Mutating a nanobody against a DUF4325 protein

Our target is a DUF4325 domain-containing protein from Nostocales: MNRFIFPTAQSENTVTVCITDVLGDKFCVVCEDGKRVYEHIAAVFNAGKRVRLSFKNGEDITSAFLAEAFFRLYANYPEELVDTSLSIADVNSDDAADIECIIQDVKDFLKNPQRFRDAIVAVMGEDSL

Our starting binder is this nanobody, numbered sequentially along its chain: QVQLVESGGGLVQAGGSLRLSCAASGFTFPAIYMGWYRQAPGKQRELVAAIILEIEKTYGDSVKGRFTISRGNAKNTVYLQMNSLSVEDTAVYYCARLTFRPGSTSLDDLYPYWGQGTQVTVSS

The two are predicted to dock like this:
């Protein structure tokens, strides 16, 4: 399923989570903001509903914020559930591509994090981690 | 023709802040690891901060709580926010990117790319 669908107004089984409403701020910079957004998405998932995550009015959305939110989602829920229950809205095509790259990196890391650490140490040395 | 270009270095008073940028271009594959290293005169190069796959961040002990590594929404740029600078932070700062060699997708064939470095000088 393409997670970047722009569904119309909330269906009976989908809740729109607007990032700036959750944070009370248009800036989405720190990892703590990613945790707060994760908690709101998780509450909807635990209610058996889907999430439309809206980036409307957001500015300076960082990879740190995104990685924290998605890491928690994929670490705490089955991958298929996240992939089918989360859609991303109100982003341009460049930002959508960046978000998808971060999601794929999160999935790859969670599958075998030690493999990546070992490869990094082999090249960069033990003091690189 | 791959490139890493650091910017944002300069002279700053102790207690001040700087933000370094590292722009990467020409890379076919995403980074496995992006980091900042520094080397002061007469010292060995040391890790300042790094990101592994956008998920895990690590910091050298001497900069924890003062420096923050991040990536921008724009691809292939990494930042180092340096706050509460002291004379001991004076060094050349290097951006590093670890990814696959051209023509490979094997983790046994990762290659480090380095920028030219940018000077940070903290005056007392």
């Amino acid at each position: 399923m393409n997670r970047f669908i722009f569904p119309t107004a909330q269906s009976e089984n989908t809740v729109t989570v607007c990032i700036t409403d959750v944070l009370g701020d248009k800036f989405c910079v720190v990892c703590e903001d990613g945790k707060r957004v994760y908690e709101h998405i998780a509450a909807v998932f635990n209610a058996g509903k889907r999430v439309r995550l809206s980036f409307k009015n957001g500015e300076d959305i960082t990879s740190a914020f995104l990685a924290e939110a998605f890491f928690r989602l994929y670490a705490n829920y089955p991958e298929e559930l996240v992939d089918t229950s989360l859609s991303i809205a109100d982003v341009n095509s460049d930002d959508a591509a960046d978000i998808e790259c971060i999601i794929q990196d999160v999935k790859d890391f969670l599958k075998n994090p030690q493999r990546f650490r070992d490869a990094i140490v082999a090249v960069m040395g033990e003091d690189s981690l | 023709q791959v490139q890493l270009v650091e910017s944002g270095g300069g002279l700053v008073q102790a207690g001040g802040s700087l933000r370094l940028s590292c722009a990467a271009s020409g890379f076919t594959f995403p980074a496995i690891y992006m980091g900042w290293y520094r080397q002061a005169p007469g010292k060995q190069r040391e890790l300042v901060a790094a990101i592994i796959l956008e998920i895990e961040k690590t910091y050298g002990d001497s900069v924890k709580g003062r420096f923050t590594i991040s990536r921008g929404n724009a691809k292939n740029t990494v930042y180092l926010q340096m706050n509460s600078l002291s004379v001991e932070d004076t060094a050349v700062y290097y951006c590093a990117r670890l990814t696959f060699r051209p023509g490979s997708t094997s983790l046994d064939d990762l290659y480090p790319y380095w920028g030219q470095g940018t000077q940070v000088t903290v005056s007392s």

Nothing here is measured in a lab: the structures are predicted, and each outcome reflects how a model rates the interface.

We begin with L98W, in the binder's CDR3, and it ranks worse than the starting design. L98 rests against the target's V123, on a helix, whereas with tryptophan the model cannot place the binder reliably. The large ring may simply not fit where leucine does. The starting design remains the parent sequence, the one we build on.

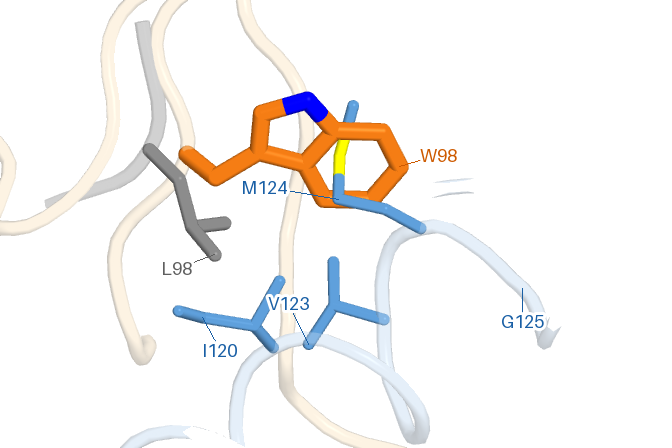
L98W is laid onto the parent's pose near target I120, V123 and M124, with the old side chain gray, the new one orange and target residues blue. These views use one predicted model apiece and draw its polar contacts as dashes; only those that persist from model to model count as bonds in the text.

Further along CDR3, L107P scores about level with the parent sequence. L107 touches the target's A119, and the proline variant has no dependable pose, so the contacts cannot explain why the swap is tolerated. We keep leucine.

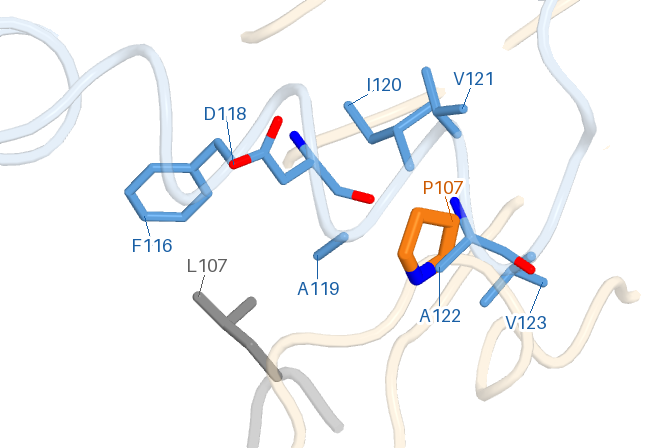
L107P is overlaid on the parent's pose beside target F116, A119 and V123.

Next comes T58V+L98V, which also ranks about the same. The binder shifts: V58 in CDR2 reaches target R117, where threonine had no steady partner, while the shorter V98 lets go of target V123. Binder E56 and W114 pick up target F109 and G125 respectively, and binder Y37 loses target M124. These gains and losses may cancel, and neither mutation is kept.

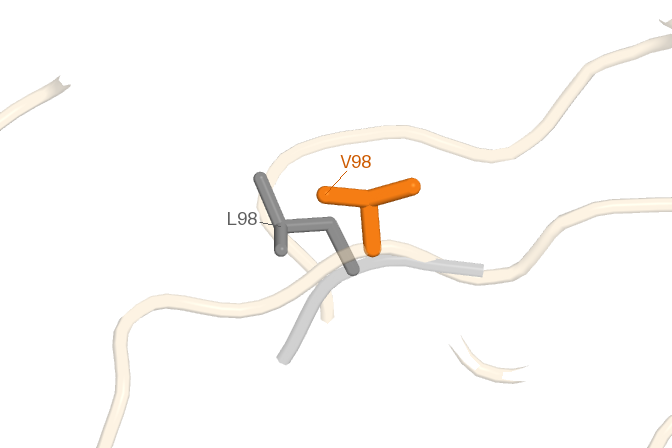
L98V is shown with the old binder laid onto the new pose and no target residue near enough to draw.

E56V+L107H gives a poorer predicted binder. In the parent sequence, E56 in CDR2 forms a salt bridge with target R117, and L107 offers a nonpolar surface to target A119. The mutations remove the charge from one site and add polarity to the other, but with the variant's placement uncertain, we cannot say which matters.

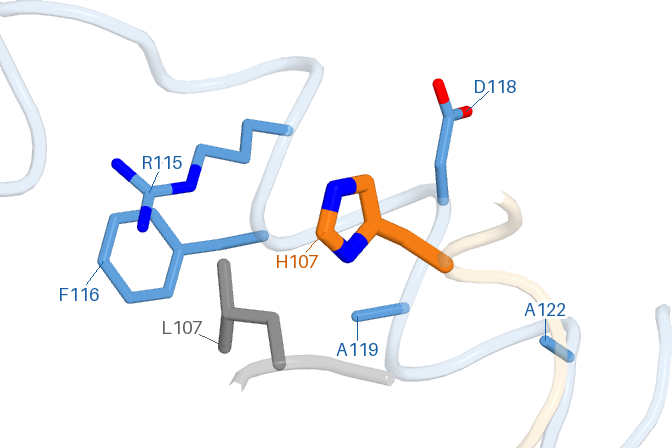
L107H is set on the parent's pose near target R115, F116 and A119.

Now take E54Y+I55F+K57T, all in CDR2, which scores above the parent sequence. E54 had no steady contact, but in the shifted pose Y54 lies against target S63, A67 and D105 and forms a hydrogen bond to D105. F55 keeps isoleucine's contact with target F71 and adds F109. Position 57 has no lasting partner before or after, while framework Y37 gains a hydrogen bond to target S128.

Chemically, a hydroxyl should suit the acidic D105 better than another carboxylate, and a phenyl ring should suit the target's phenylalanines, although this step alone cannot divide the credit. All three mutations enter the parent sequence.

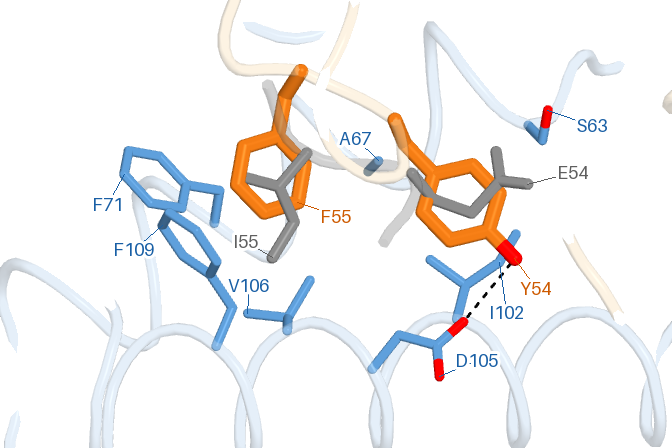
E54Y+I55F is shown among target S63, A67, F71, D105 and F109.

The reversal Y54E ranks worse than this new parent. It removes the ring that meets target S63 and A67 and the hydroxyl that bonds to D105, and no clear pose emerges. Because the mutation comes alone, we learn that tyrosine contributes in its own right. Glutamate probably both packs less well and is repelled by D105.

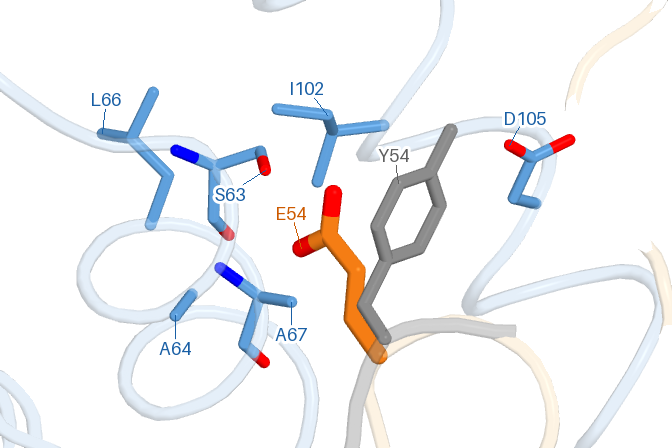
Y54E is overlaid on the parent's pose near target S63, A67 and D105.

Next door, F55D scores below the parent sequence. F55 sits against the target's F71 and F109, and with aspartate the model no longer settles on an arrangement. A small charged group is plausibly a poor partner for those hydrophobic rings, so F55 stays.

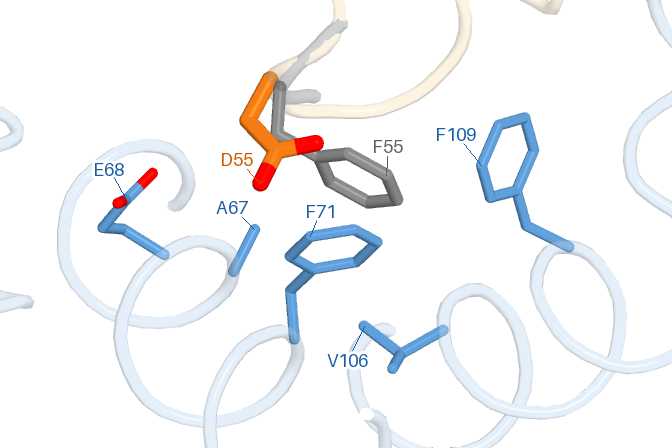
F55D is laid onto the parent's pose beside target F71 and F109.

With I32F+L107Y, the design ranks far worse. I32 in CDR1 contacts target F116 and I120, and L107 lies along R115, F116 and A119 of the same helix. The variant cannot be positioned with confidence. Aromatic rings may crowd this helix, though either mutation could be responsible, and we keep neither.

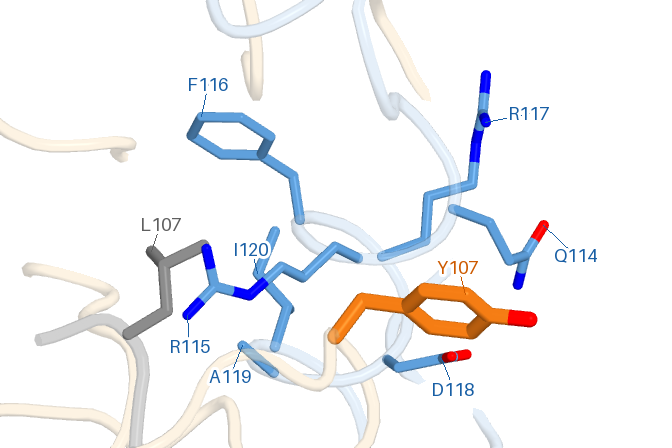
L107Y is placed on the parent's pose alongside target R115, F116 and A119.

L53G+F55D is a poorer predicted binder than the parent sequence. Glycine deletes the CDR2 side chain that covers target F109 and F116, aspartate again replaces the ring against F71 and F109, and the resulting pose is unreliable. Since F55D already does harm alone, we cannot tell what glycine adds.

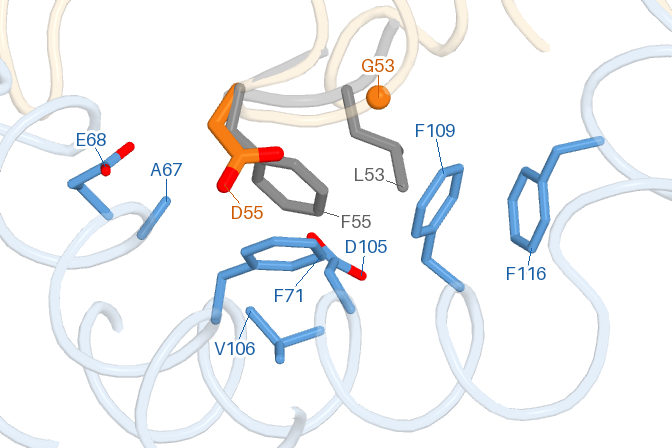
L53G+F55D is overlaid on the parent's pose near target F71, F109 and F116.

At the same positions, L53I+F55I scores about the same as the parent sequence. I53 retains target F109 and F116 and also reaches D105, while I55 holds F71 but gives up F109. Binder Y37 loses its hydrogen bond to target S128. The pair seems to tolerate some reshaping when both side chains stay hydrophobic, but we leave the parent as it is.

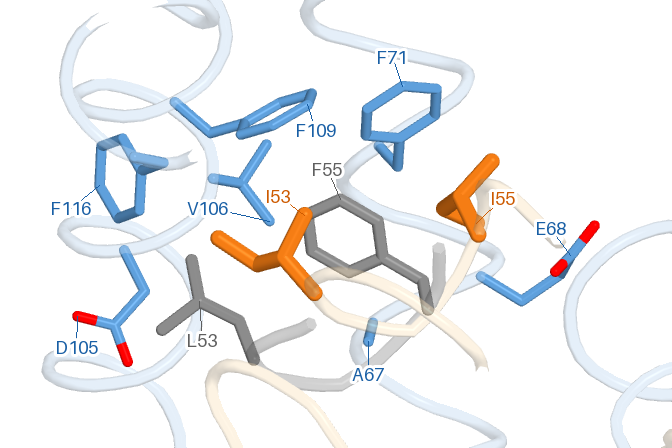
L53I+F55I is shown with target F71, D105, F109 and F116.

We move to CDR1 for P30R, and it ranks better. Proline had no consistent contact, whereas R30 lies against target C101 and forms a salt bridge with D105, the aspartate that binder Y54 already engages. Its neighbor F29 gains contacts with target S63, D98 and I102, although the hydrogen bond from binder Y37 to target S128 goes. The charge pairing is a likely reason for the gain, and removing proline may also let the loop settle closer. We carry R30 forward.

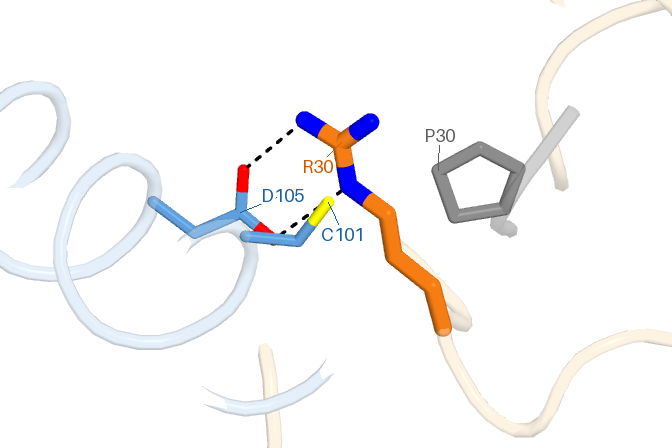
P30R is shown beside target C101 and D105.

On that background, L53I+T58W is a better predicted binder and becomes the parent sequence. The contacts do little to explain it. Position 53 meets target D105, F109 and F116 with either side chain, position 58 meets target L129 both before and after, and binder I32 loses target I120. Tryptophan might cover L129 more fully than threonine, but we have no variant that separates the two mutations.

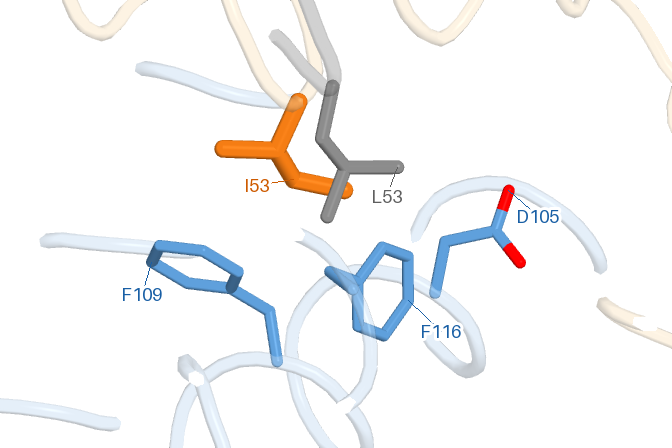
L53I is shown against target D105, F109 and F116.

Then Y54F, which removes just a hydroxyl, scores below the parent sequence. Y54 contacts target S63, A67, I102 and D105, with its hydrogen bond to D105. F54 cannot make that bond, and while it stays by A67 and D105, it trades S63 and I102 for V106 and F109. Binder I53 also loses target D105 and binder F55 loses A67, though binder F29 gains target I61. We can infer that the hydroxyl helps seat the ring and the loop around it, and we keep tyrosine.

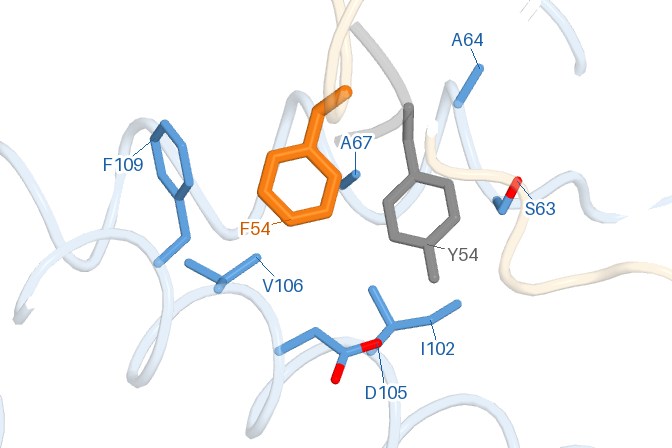
Y54F is shown among target S63, A67, I102, D105, V106 and F109.

R30I+I53F+Y54R ranks far worse. All three original side chains touch target D105, so this step removes the salt bridge, replaces the hydrogen-bonding tyrosine and enlarges the residue against target F109 and F116 at once. The model finds no trustworthy pose. We cannot apportion the loss, but an arginine at 54 evidently does not make up for it.

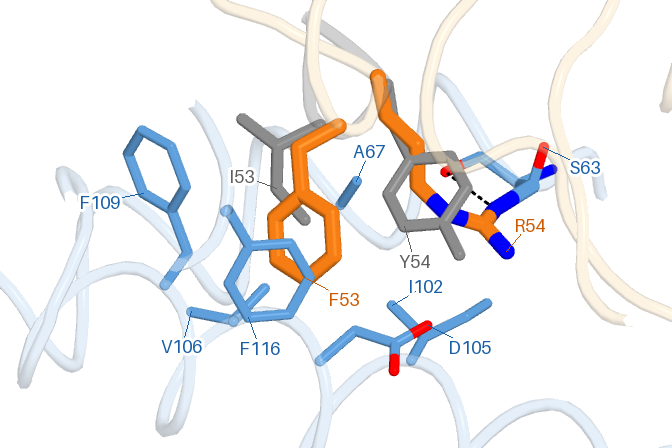
I53F+Y54R is laid onto the parent's pose near target A67, D105, F109 and F116.

Now consider E56M+R101P, which scores far above the parent sequence. Position 56 gives up its salt bridge with target R117, and methionine instead settles against target F71 and F109. Binder position 101, in CDR3, has no steady contact as either arginine or proline. Elsewhere, binder F55 gains target A64, while binder F29, R71 and L110 lose their contacts with target T62, A64 and A119 respectively.

A flexible hydrophobic chain on those aromatic rings may be worth more than the salt bridge. Proline could also help by stiffening CDR3, so the credit belongs to the pair, and both are carried forward.

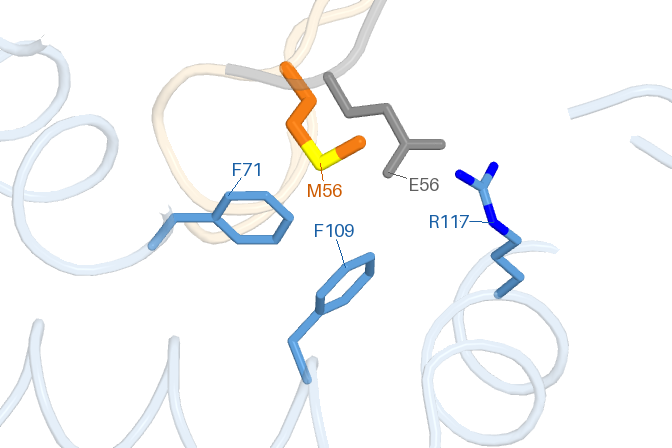
E56M is shown with target F71, F109 and R117.

I53L+F55S is a far poorer predicted binder than that parent. F55 spans target A64, A67, E68 and F71, of which the small, polar serine reaches only A64. L53 keeps target F109 and F116 but exchanges D105 and V106 for F71. The missing ring is the likelier cause, given what F55D does earlier, though the leucine may contribute. Neither mutation is kept.

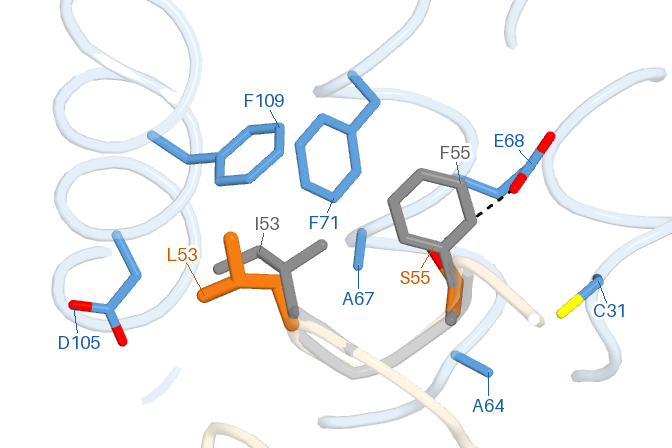
I53L+F55S is shown among target A64, A67, E68, F71, F109 and F116.

The best design is therefore P30R+L53I+E54Y+I55F+E56M+K57T+T58W+R101P. It ranks far better than the start, and its interface is predicted with confidence.

Here is its sequence: QVQLVESGGGLVQAGGSLRLSCAASGFTFRAIYMGWYRQAPGKQRELVAAIIIYFMTWYGDSVKGRFTISRGNAKNTVYLQMNSLSVEDTAVYYCARLTFPPGSTSLDDLYPYWGQGTQVTVSS

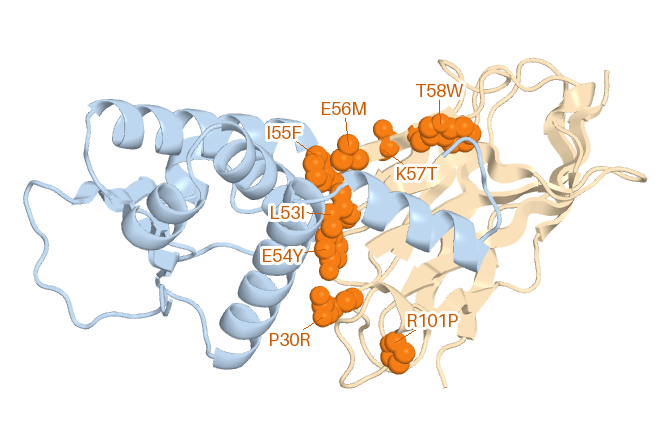
The whole final complex has the target in pale blue and the binder in pale orange, with side chains that differ from the start as orange spheres.

So what does this target want from a binder? The predictions favor a largely hydrophobic CDR2 against its helices: an aliphatic side chain such as I53 on target F109 and F116, a sizable nonpolar one such as F55 on A67 and F71, and M56 on F71 and F109. Beside that patch they favor specific polar partners for target D105, a salt bridge from R30 and a hydrogen bond from Y54. Single mutations support R30, Y54 and F55, while I53, M56, T57, W58 and P101 earn their places only in combination.

Around this center, the modelled interface uses binder I32 and L107 on target F116, L98 on target I120, V123 and M124, and the aromatic Y33, Y37, W58 and W114 along the target's C-terminal stretch. The predictions favor keeping binder positions 32, 98 and 107 modest in size, since aromatic replacements fare worse, alone at 98 and together at 32 and 107. They also argue against an acid at 54 or 55, against losing the hydroxyl of Y54, and against a small polar residue in place of F55.